# Fitting a nanobody to a bacterial HEAT repeat protein

How can a binder cover a helical surface where leucine, isoleucine and alanine lie among charged side chains? Burying nonpolar groups is generally favorable, whereas stripping water from a charge has a cost. A bacterial HEAT repeat domain-containing protein poses this problem to a nanobody.

Target: MSDRPDELKKLSEIAADMKLPSDIRRKAIEQLGAIYTHEALLVLLDIAANENLVNKDRDLALKQAREVIKKTSPQ

Starting nanobody: QVQLQESGGGLVQAGGSLRLSCAASGNISGIYGMGWYRQAPGKEREFVAGILLGRFPFYADSVKGRFTISRDNAKNTVYLQMNSLKPEDTAVYYCAVNKGSKSSSGSIIYYWGQGTQVTVSS

Predicted starting complex, target first:
């Protein structure tokens, strides 16, 4: 909808909330990877760089960021 | 306006090595990604290697283990070390950067260099 920054903030908070189940956190990371904007990509990179998060989630965020770059690259 | 200057291309025999450099200048604020793409005659441009936030490298499967990307953050310069070169690596190599901020919405934008030729002879 028109509230993209609010959506990004919520997804970022879900991904970083260690009180939430891991599958919920991973789904938030995957949703960030489906947005294809530079600000969503930067949120993914913040997750990947956050040493307080689970390595598996950080790796997923990095994988999503990589795929965004590959899919948005001009051919 | 960001400007990119590539260097380091050339002719090398198979099995050899080359090191490409790309320096970013001008309006360099907000650069979060730098990388390399290549285009061989009659083929589409393809991703080779990228580095995000100057610390997260990633590679196309075809170059993994042979190529290494790195960034000198102080100089806004990205390097591509290409080892064990094959004739299939022959292409024009283009430097690319991505810039933007989290505070604004937008498409992922690519800024391109002019390209540098890499030729690998058998």
């Amino acid at each position: 909808m028109s509230d993209r920054p609010d959506e990004l903030k919520k997804l970022s908070e879900i991904a970083a909330d260690m009180k939430l189940p891991s599958d919920i956190r991973r789904k938030a990371i995957e949703q960030l990877g489906a947005i294809y904007t530079h600000e969503a990509l930067l949120v993914l990179l913040d997750i990947a760089a956050n040493e307080n998060l689970v390595n598996k989630d950080r790796d997923l965020a990095l994988k999503q960021a990589r795929e965004v770059i590959k899919k948005t690259s001009p051919q | 306006q960001v400007q990119l200057q590539e260097s380091g291309g050339g002719l090398v025999q198979a099995g050899g090595s080359l090191r490409l450099s790309c320096a970013a200048s001008g309006n360099i604020s907000g650069i979060y990604g730098m990388g390399w793409y290549r285009q061989a005659p009659g083929k589409e441009r393809e991703f080779v290697a990228g580095i995000l936030l100057g610390r997260f490298p990633f590679y196309a499967d075809s170059v993994k283990g042979r190529f290494t990307i790195s960034r000198d953050n102080a100089k806004n310069t990205v390097y591509l070390q290409m080892n064990s070169l094959k004739p299939e690596d022959t292409a024009v190599y283009y430097c690319a950067v991505n810039k933007g901020s989290k505070s604004s919405s937008g498409s992922i934008i690519y800024y391109w260099g002019q390209g540098t030729q890499v030729t690998v002879s058998s």

All structures and binding effects here are inferred by computation, not observed. Numbering runs sequentially along each chain rather than following an antibody scheme. Each mutant is built from and compared with the baseline, the best design so far.

## F56→M + Y59→D + S104→R + Y110→A

In CDR2, F56 contacts target A48, A49 and L62, and Y59 grazes target K70. In CDR3, S104's backbone hydrogen-bonds to target H38, and Y110 to target I69, T72 and S73. What follows from replacing all four?

Predicted affinity is far lower. The mutant cannot be placed reliably, and no single replacement can be blamed.

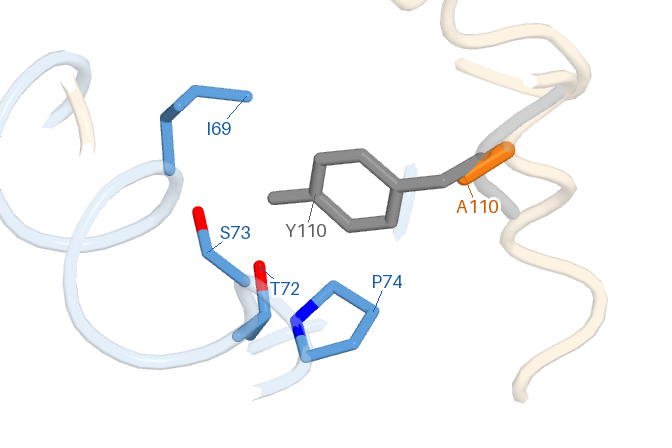
Y110→A overlaid on the baseline pose, with the old side chain gray, the new one orange and target I69, T72, S73 and P74 blue. Throughout, dashed lines are the polar contacts of just the one model drawn; the discussion ignores those that don't recur across predictions.

## I109→Y

I109 in CDR3 has no persistent target contact. Does tyrosine here matter?

It is predicted to impair binding severely, leaving the binding mode uncertain. The contacts do not explain why.

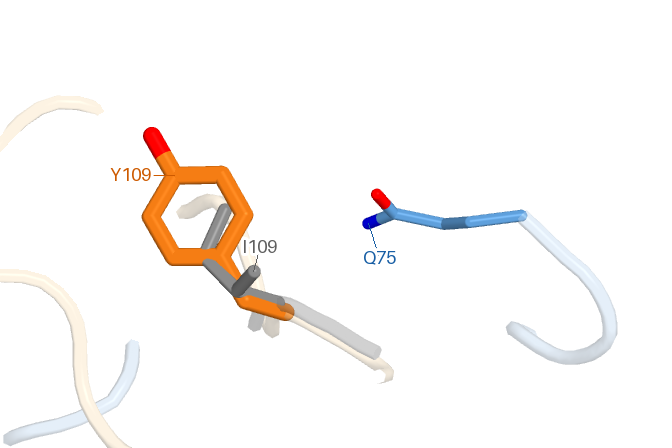
I109→Y with target Q75.

## L52→A + R55→T + S107→Y + Y110→H

In CDR2, L52 rests against target L45, A65 and I69, while R55 lies near the like-charged target R58. In CDR3, S107 brushes target H38 and Y110 hydrogen-bonds around target S73. How does this combination fare?

Predicted affinity is lower, and no dependable pose emerges. Any relief of charge repulsion may be outweighed by lost packing and hydrogen bonds.

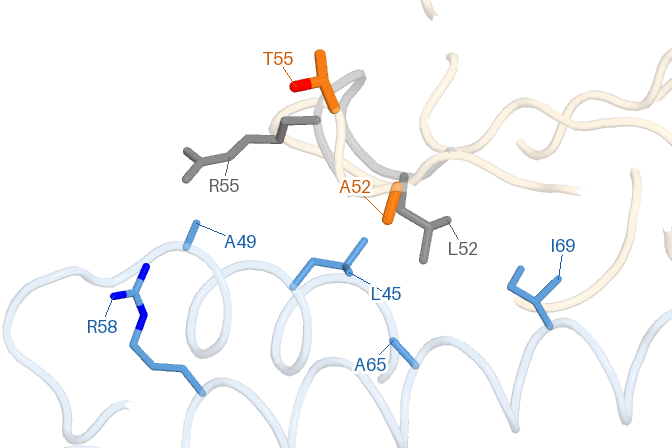
L52→A + R55→T overlaid on the baseline pose, with target L45, A49, R58, A65 and I69.

## Y32→H + L53→F + Y59→V + S101→L

Y32 in CDR1 covers target H38, L41 and L42. In CDR2, L53 meets target L45 and Y59 grazes target K70, while the backbone of CDR3's S101 hydrogen-bonds to target H38. What do these replacements do?

Together they are predicted to be very damaging. With the complex poorly defined, their separate effects remain unknown.

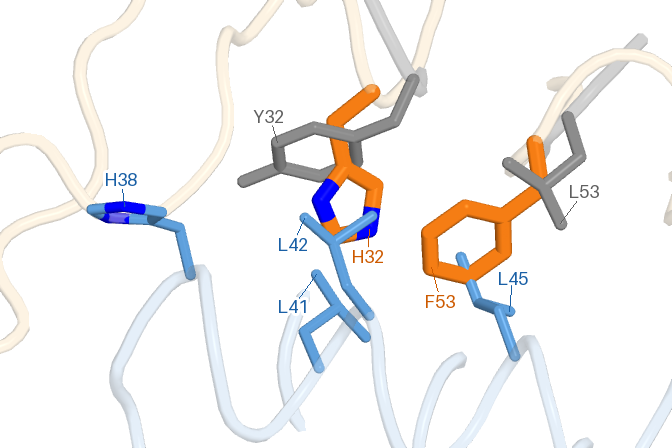
Y32→H + L53→F overlaid on the baseline pose, with target H38, L41, L42 and L45.

## L52→G

What happens when binder L52, lying against target L45, A65 and I69, loses its side chain?

Predicted affinity is much lower, with no reliable placement. Glycine probably leaves a gap in the nonpolar packing and may loosen CDR2.

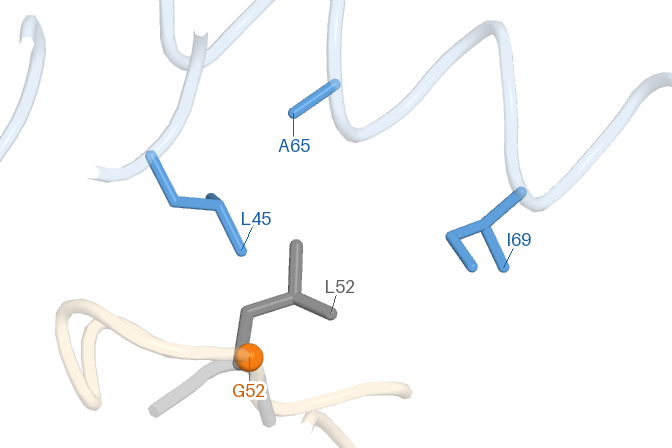
L52→G overlaid on the baseline pose, with target L45, A65 and I69.

## S103→G

S103 in CDR3 makes no lasting contact with the target. What does glycine change?

It is predicted to be tolerated, with affinity about the same, and is not carried forward. G103 skims target E39, while binder L52 loses target I69 and binder F56 loses target A49. The serine side chain seems to contribute little.

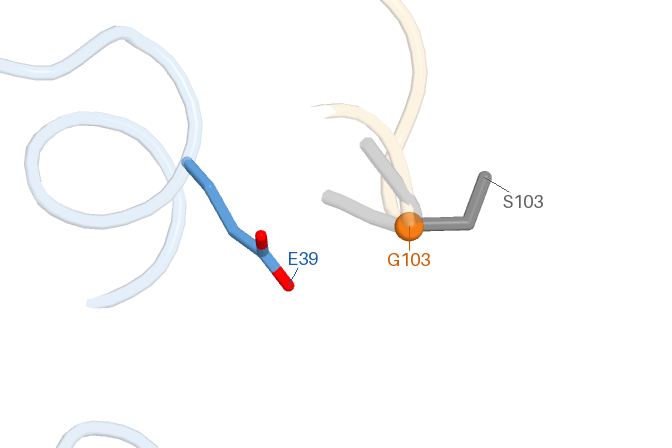
S103→G with target E39.

## F56→I

F56 in CDR2 lies across target A48, A49 and L62. How does isoleucine compare?

It is predicted to impair binding greatly, and the pose becomes uncertain. Though nonpolar, isoleucine is shorter and branches near the backbone, so it may lack the ring's reach and shape.

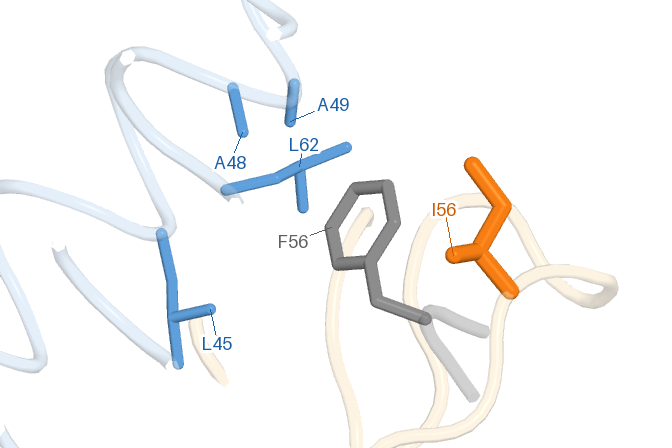
F56→I with target L45, A48, A49 and L62.

## Y32→K + Y59→D + G106→S + I109→Y

Binder Y32 covers target H38, L41 and L42, and Y59 grazes target K70. In CDR3, G106's backbone hydrogen-bonds to target H38 and E39, while I109 has no regular partner. What is the combined effect?

Predicted affinity is far higher, and this mutant becomes the baseline. K32 lies along target L42 and L45 and forms a salt bridge with target D46. D59 makes a backbone hydrogen bond to target K70, while S106 and Y109 have no lasting contacts. Elsewhere, binder Y37 trades target S73 for P74, F47 gains target I69, L52 gains target L62, and F56 loses target A48.

Lysine plausibly suits this spot, offering hydrocarbon to the leucines and charge to the aspartate, but its contribution is not isolated. I109→Y, predicted to be damaging alone, is carried along, suggesting that context matters.

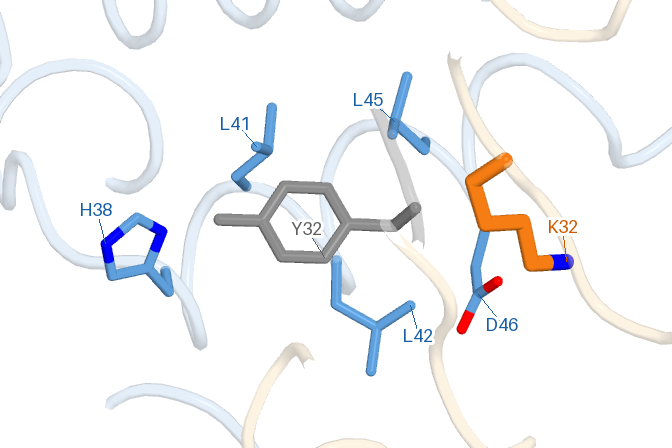
Y32→K with target H38, L41, L42, L45 and D46.

## F58→M

F58 in CDR2 leans on target R66, I69 and K70. What does methionine do there?

Predicted affinity is much lower. M58 reaches the same residues, but the nanobody shifts, separating its F47 from target K70 and its I108 from target L41. The rigid ring may set the orientation better than a flexible chain.

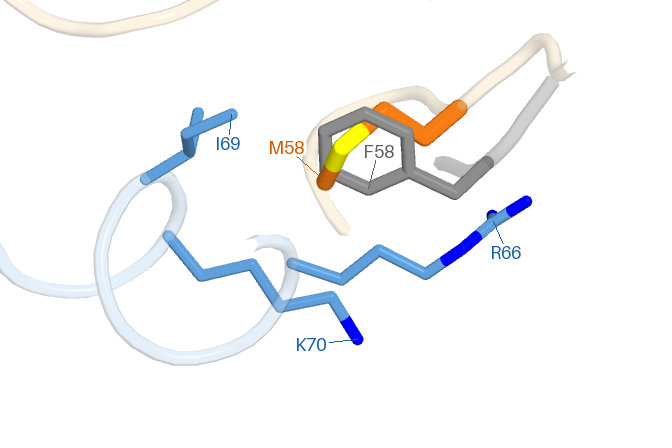
F58→M with target R66, I69 and K70.

## L52→V

Binder L52 now touches target L45, L62 and I69. How does a side chain one carbon smaller fare?

Valine is predicted to be highly damaging and yields no trustworthy pose. It probably cannot reach as far between the target helices.

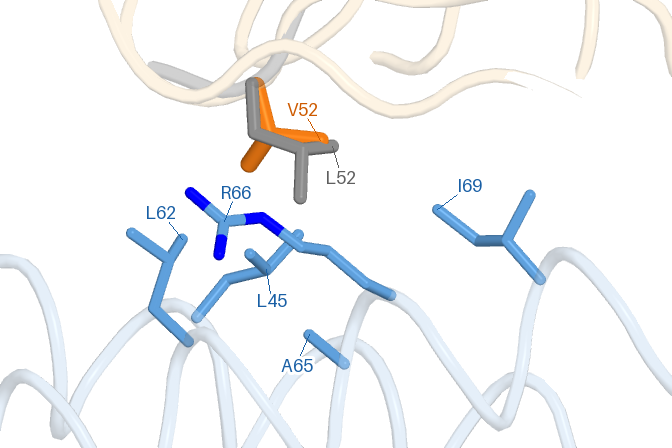
L52→V overlaid on the baseline pose, with target L45, L62, A65, R66 and I69.

## L52→W

What if tryptophan takes binder L52's place against target L45, L62 and I69?

Predicted affinity is far lower. W52 contacts target L41, L42, L45 and I69 in a shifted pose. Binder F56 and F58 gain contacts, but K32 loses its salt bridge and L53 leaves target A48 and A49. The bulky ring seems to fit only by displacing its neighbors.

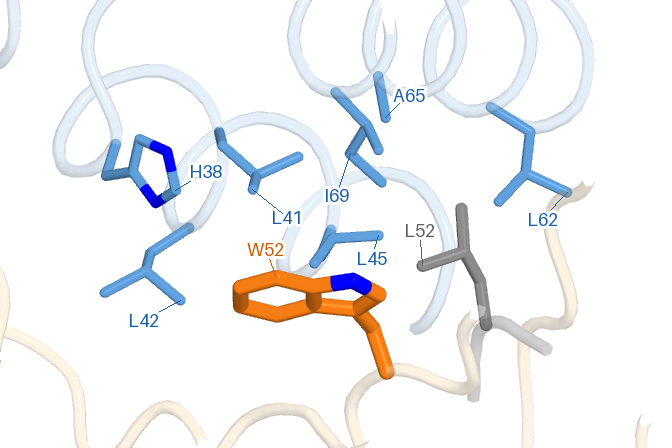
L52→W with target H38, L41, L42, L45, L62, A65 and I69.

## L53→K

L53 in CDR2 now sits against target L45, A48 and A49. How does lysine fare here?

The replacement is predicted to impair binding sharply, and no clear pose results. These nonpolar residues offer the charge no partner, which likely makes burying it costly.

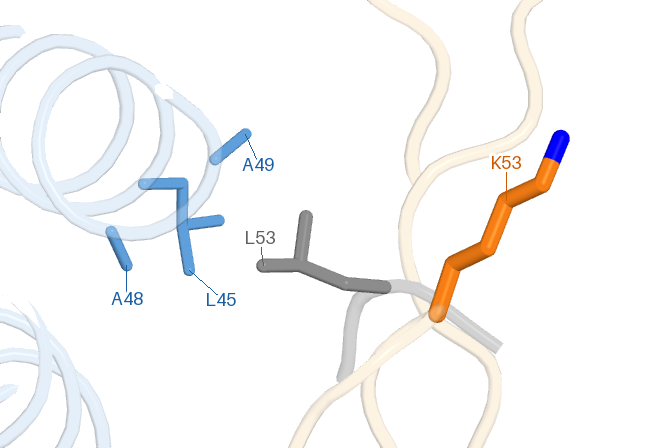
L53→K overlaid on the baseline pose, with target L45, A48 and A49.

## K32→P + L52→D + P57→R + S103→F

Binder K32 engages target L42, L45 and D46, and L52 meets target L45, L62 and I69. P57 in CDR2 brushes target R66, while S103 lacks a steady partner. What comes of changing them together?

Predicted affinity is much lower, with the placement unresolved. A lost salt bridge and an acid among nonpolar residues are plausible causes, though neither is isolated.

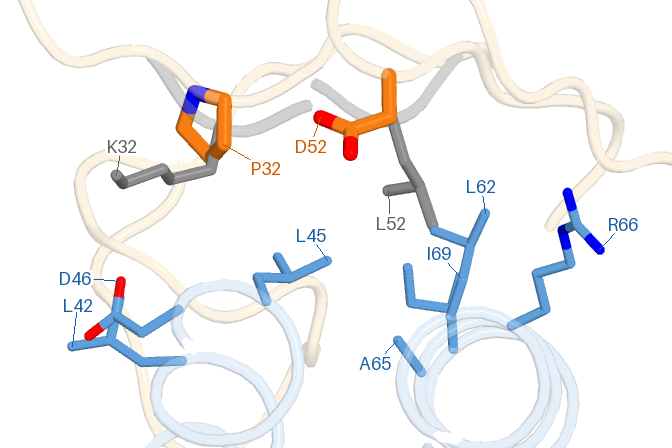
L52→D + K32→P overlaid on the baseline pose, with target residues including L42, L45, D46, L62 and I69.

## L53→Q + F56→Y + F58→I + Y110→R

Binder L53 touches target L45, A48 and A49, F56 meets target L62, and F58 covers target R66, I69 and K70. Y110 now only skims target Q75. How does this set compare?

It is predicted to be severely damaging, and no dependable complex emerges. Disrupted CDR2 packing may be responsible, but the effects cannot be separated.

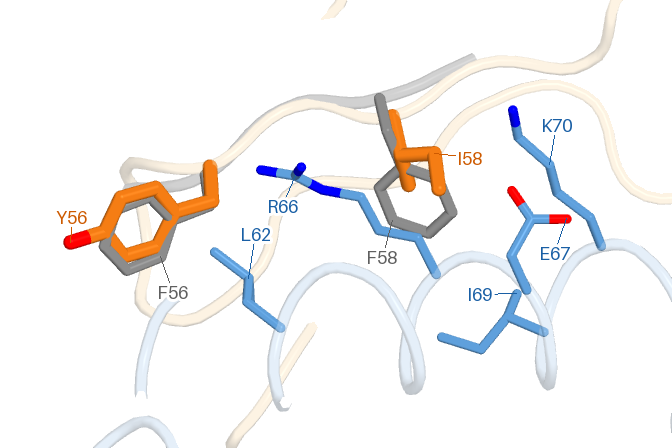
F58→I + F56→Y overlaid on the baseline pose, with target L62, R66, E67, I69 and K70.

## N98→L

N98, at the base of CDR3, makes glancing contact with target L41. What does leucine do there?

It is predicted to be strongly advantageous, and the mutant becomes the baseline. L98 nestles against target I69. Binder S107 now contacts target E39 and hydrogen-bonds to its backbone, and I108 pairs backbones with target H38, although L53 loses target L45. Exchanging an amide for a similarly sized hydrocarbon probably extends the nonpolar interface and may help seat CDR3.

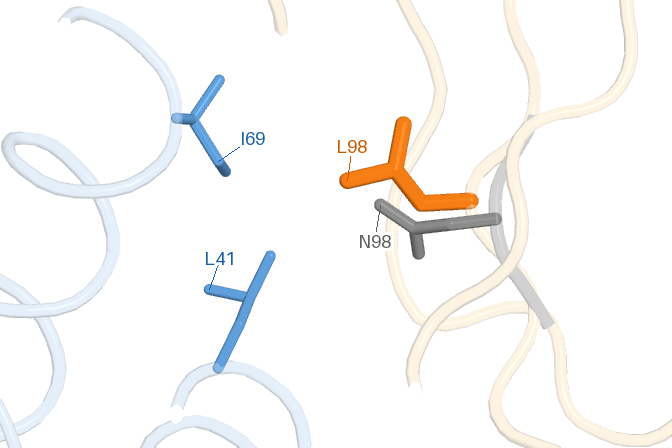
N98→L with target L41 and I69.

## F56→D

Binder F56 now rests only against target L62. What is the effect of aspartate?

Predicted affinity is far lower, and the pose is indeterminate. Although target R66 is nearby, a short acid apparently cannot replace the ring's packing.

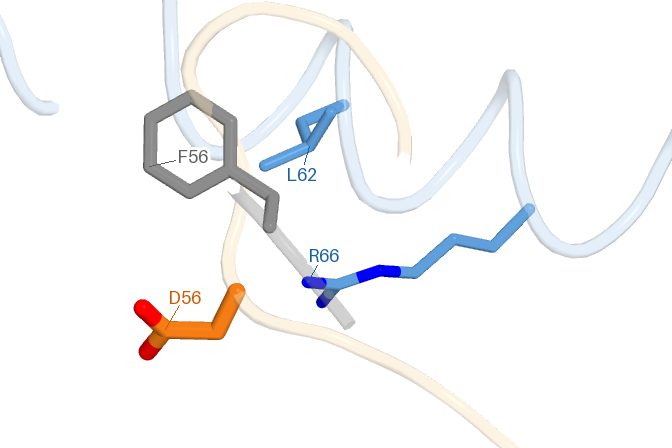
F56→D overlaid on the baseline pose, with target L62 and R66.

## What this target wants

The best design carries Y32→K + Y59→D + N98→L + G106→S + I109→Y. Its predicted affinity is far higher than the starting nanobody's, and its interface is modelled with confidence.

Final nanobody: QVQLQESGGGLVQAGGSLRLSCAASGNISGIKGMGWYRQAPGKEREFVAGILLGRFPFDADSVKGRFTISRDNAKNTVYLQMNSLKPEDTAVYYCAVLKGSKSSSSSIYYYWGQGTQVTVSS

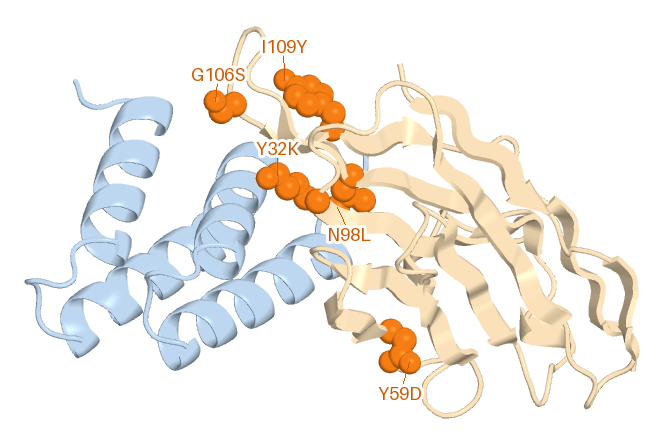
The final complex, with the target pale blue, the binder pale orange and side chains that differ from the start as orange spheres.

The predictions favor a closely fitted nonpolar center. That means leucine at binder position 52 against target L45, L62 and I69, at 53 against target A48 and A49, and at 98 against target I69. Phenylalanine is favored at 56, over target L62, and at 58, over target R66, I69 and K70.

Around this center, the favored design pairs K32 with target D46, though that lysine is supported only as part of a group. CDR3 residues S107 and I108 hydrogen-bond to the target backbone. Binder Y37, Y110 and W112 gather around target P74, and framework F47 covers target I69 and K70.

The predictions disfavor shrinking or greatly enlarging binder position 52, putting lysine at 53 or aspartate at 56, and trading either CDR2 phenylalanine for a non-aromatic chain. Shape appears to matter here as much as hydrophobicity.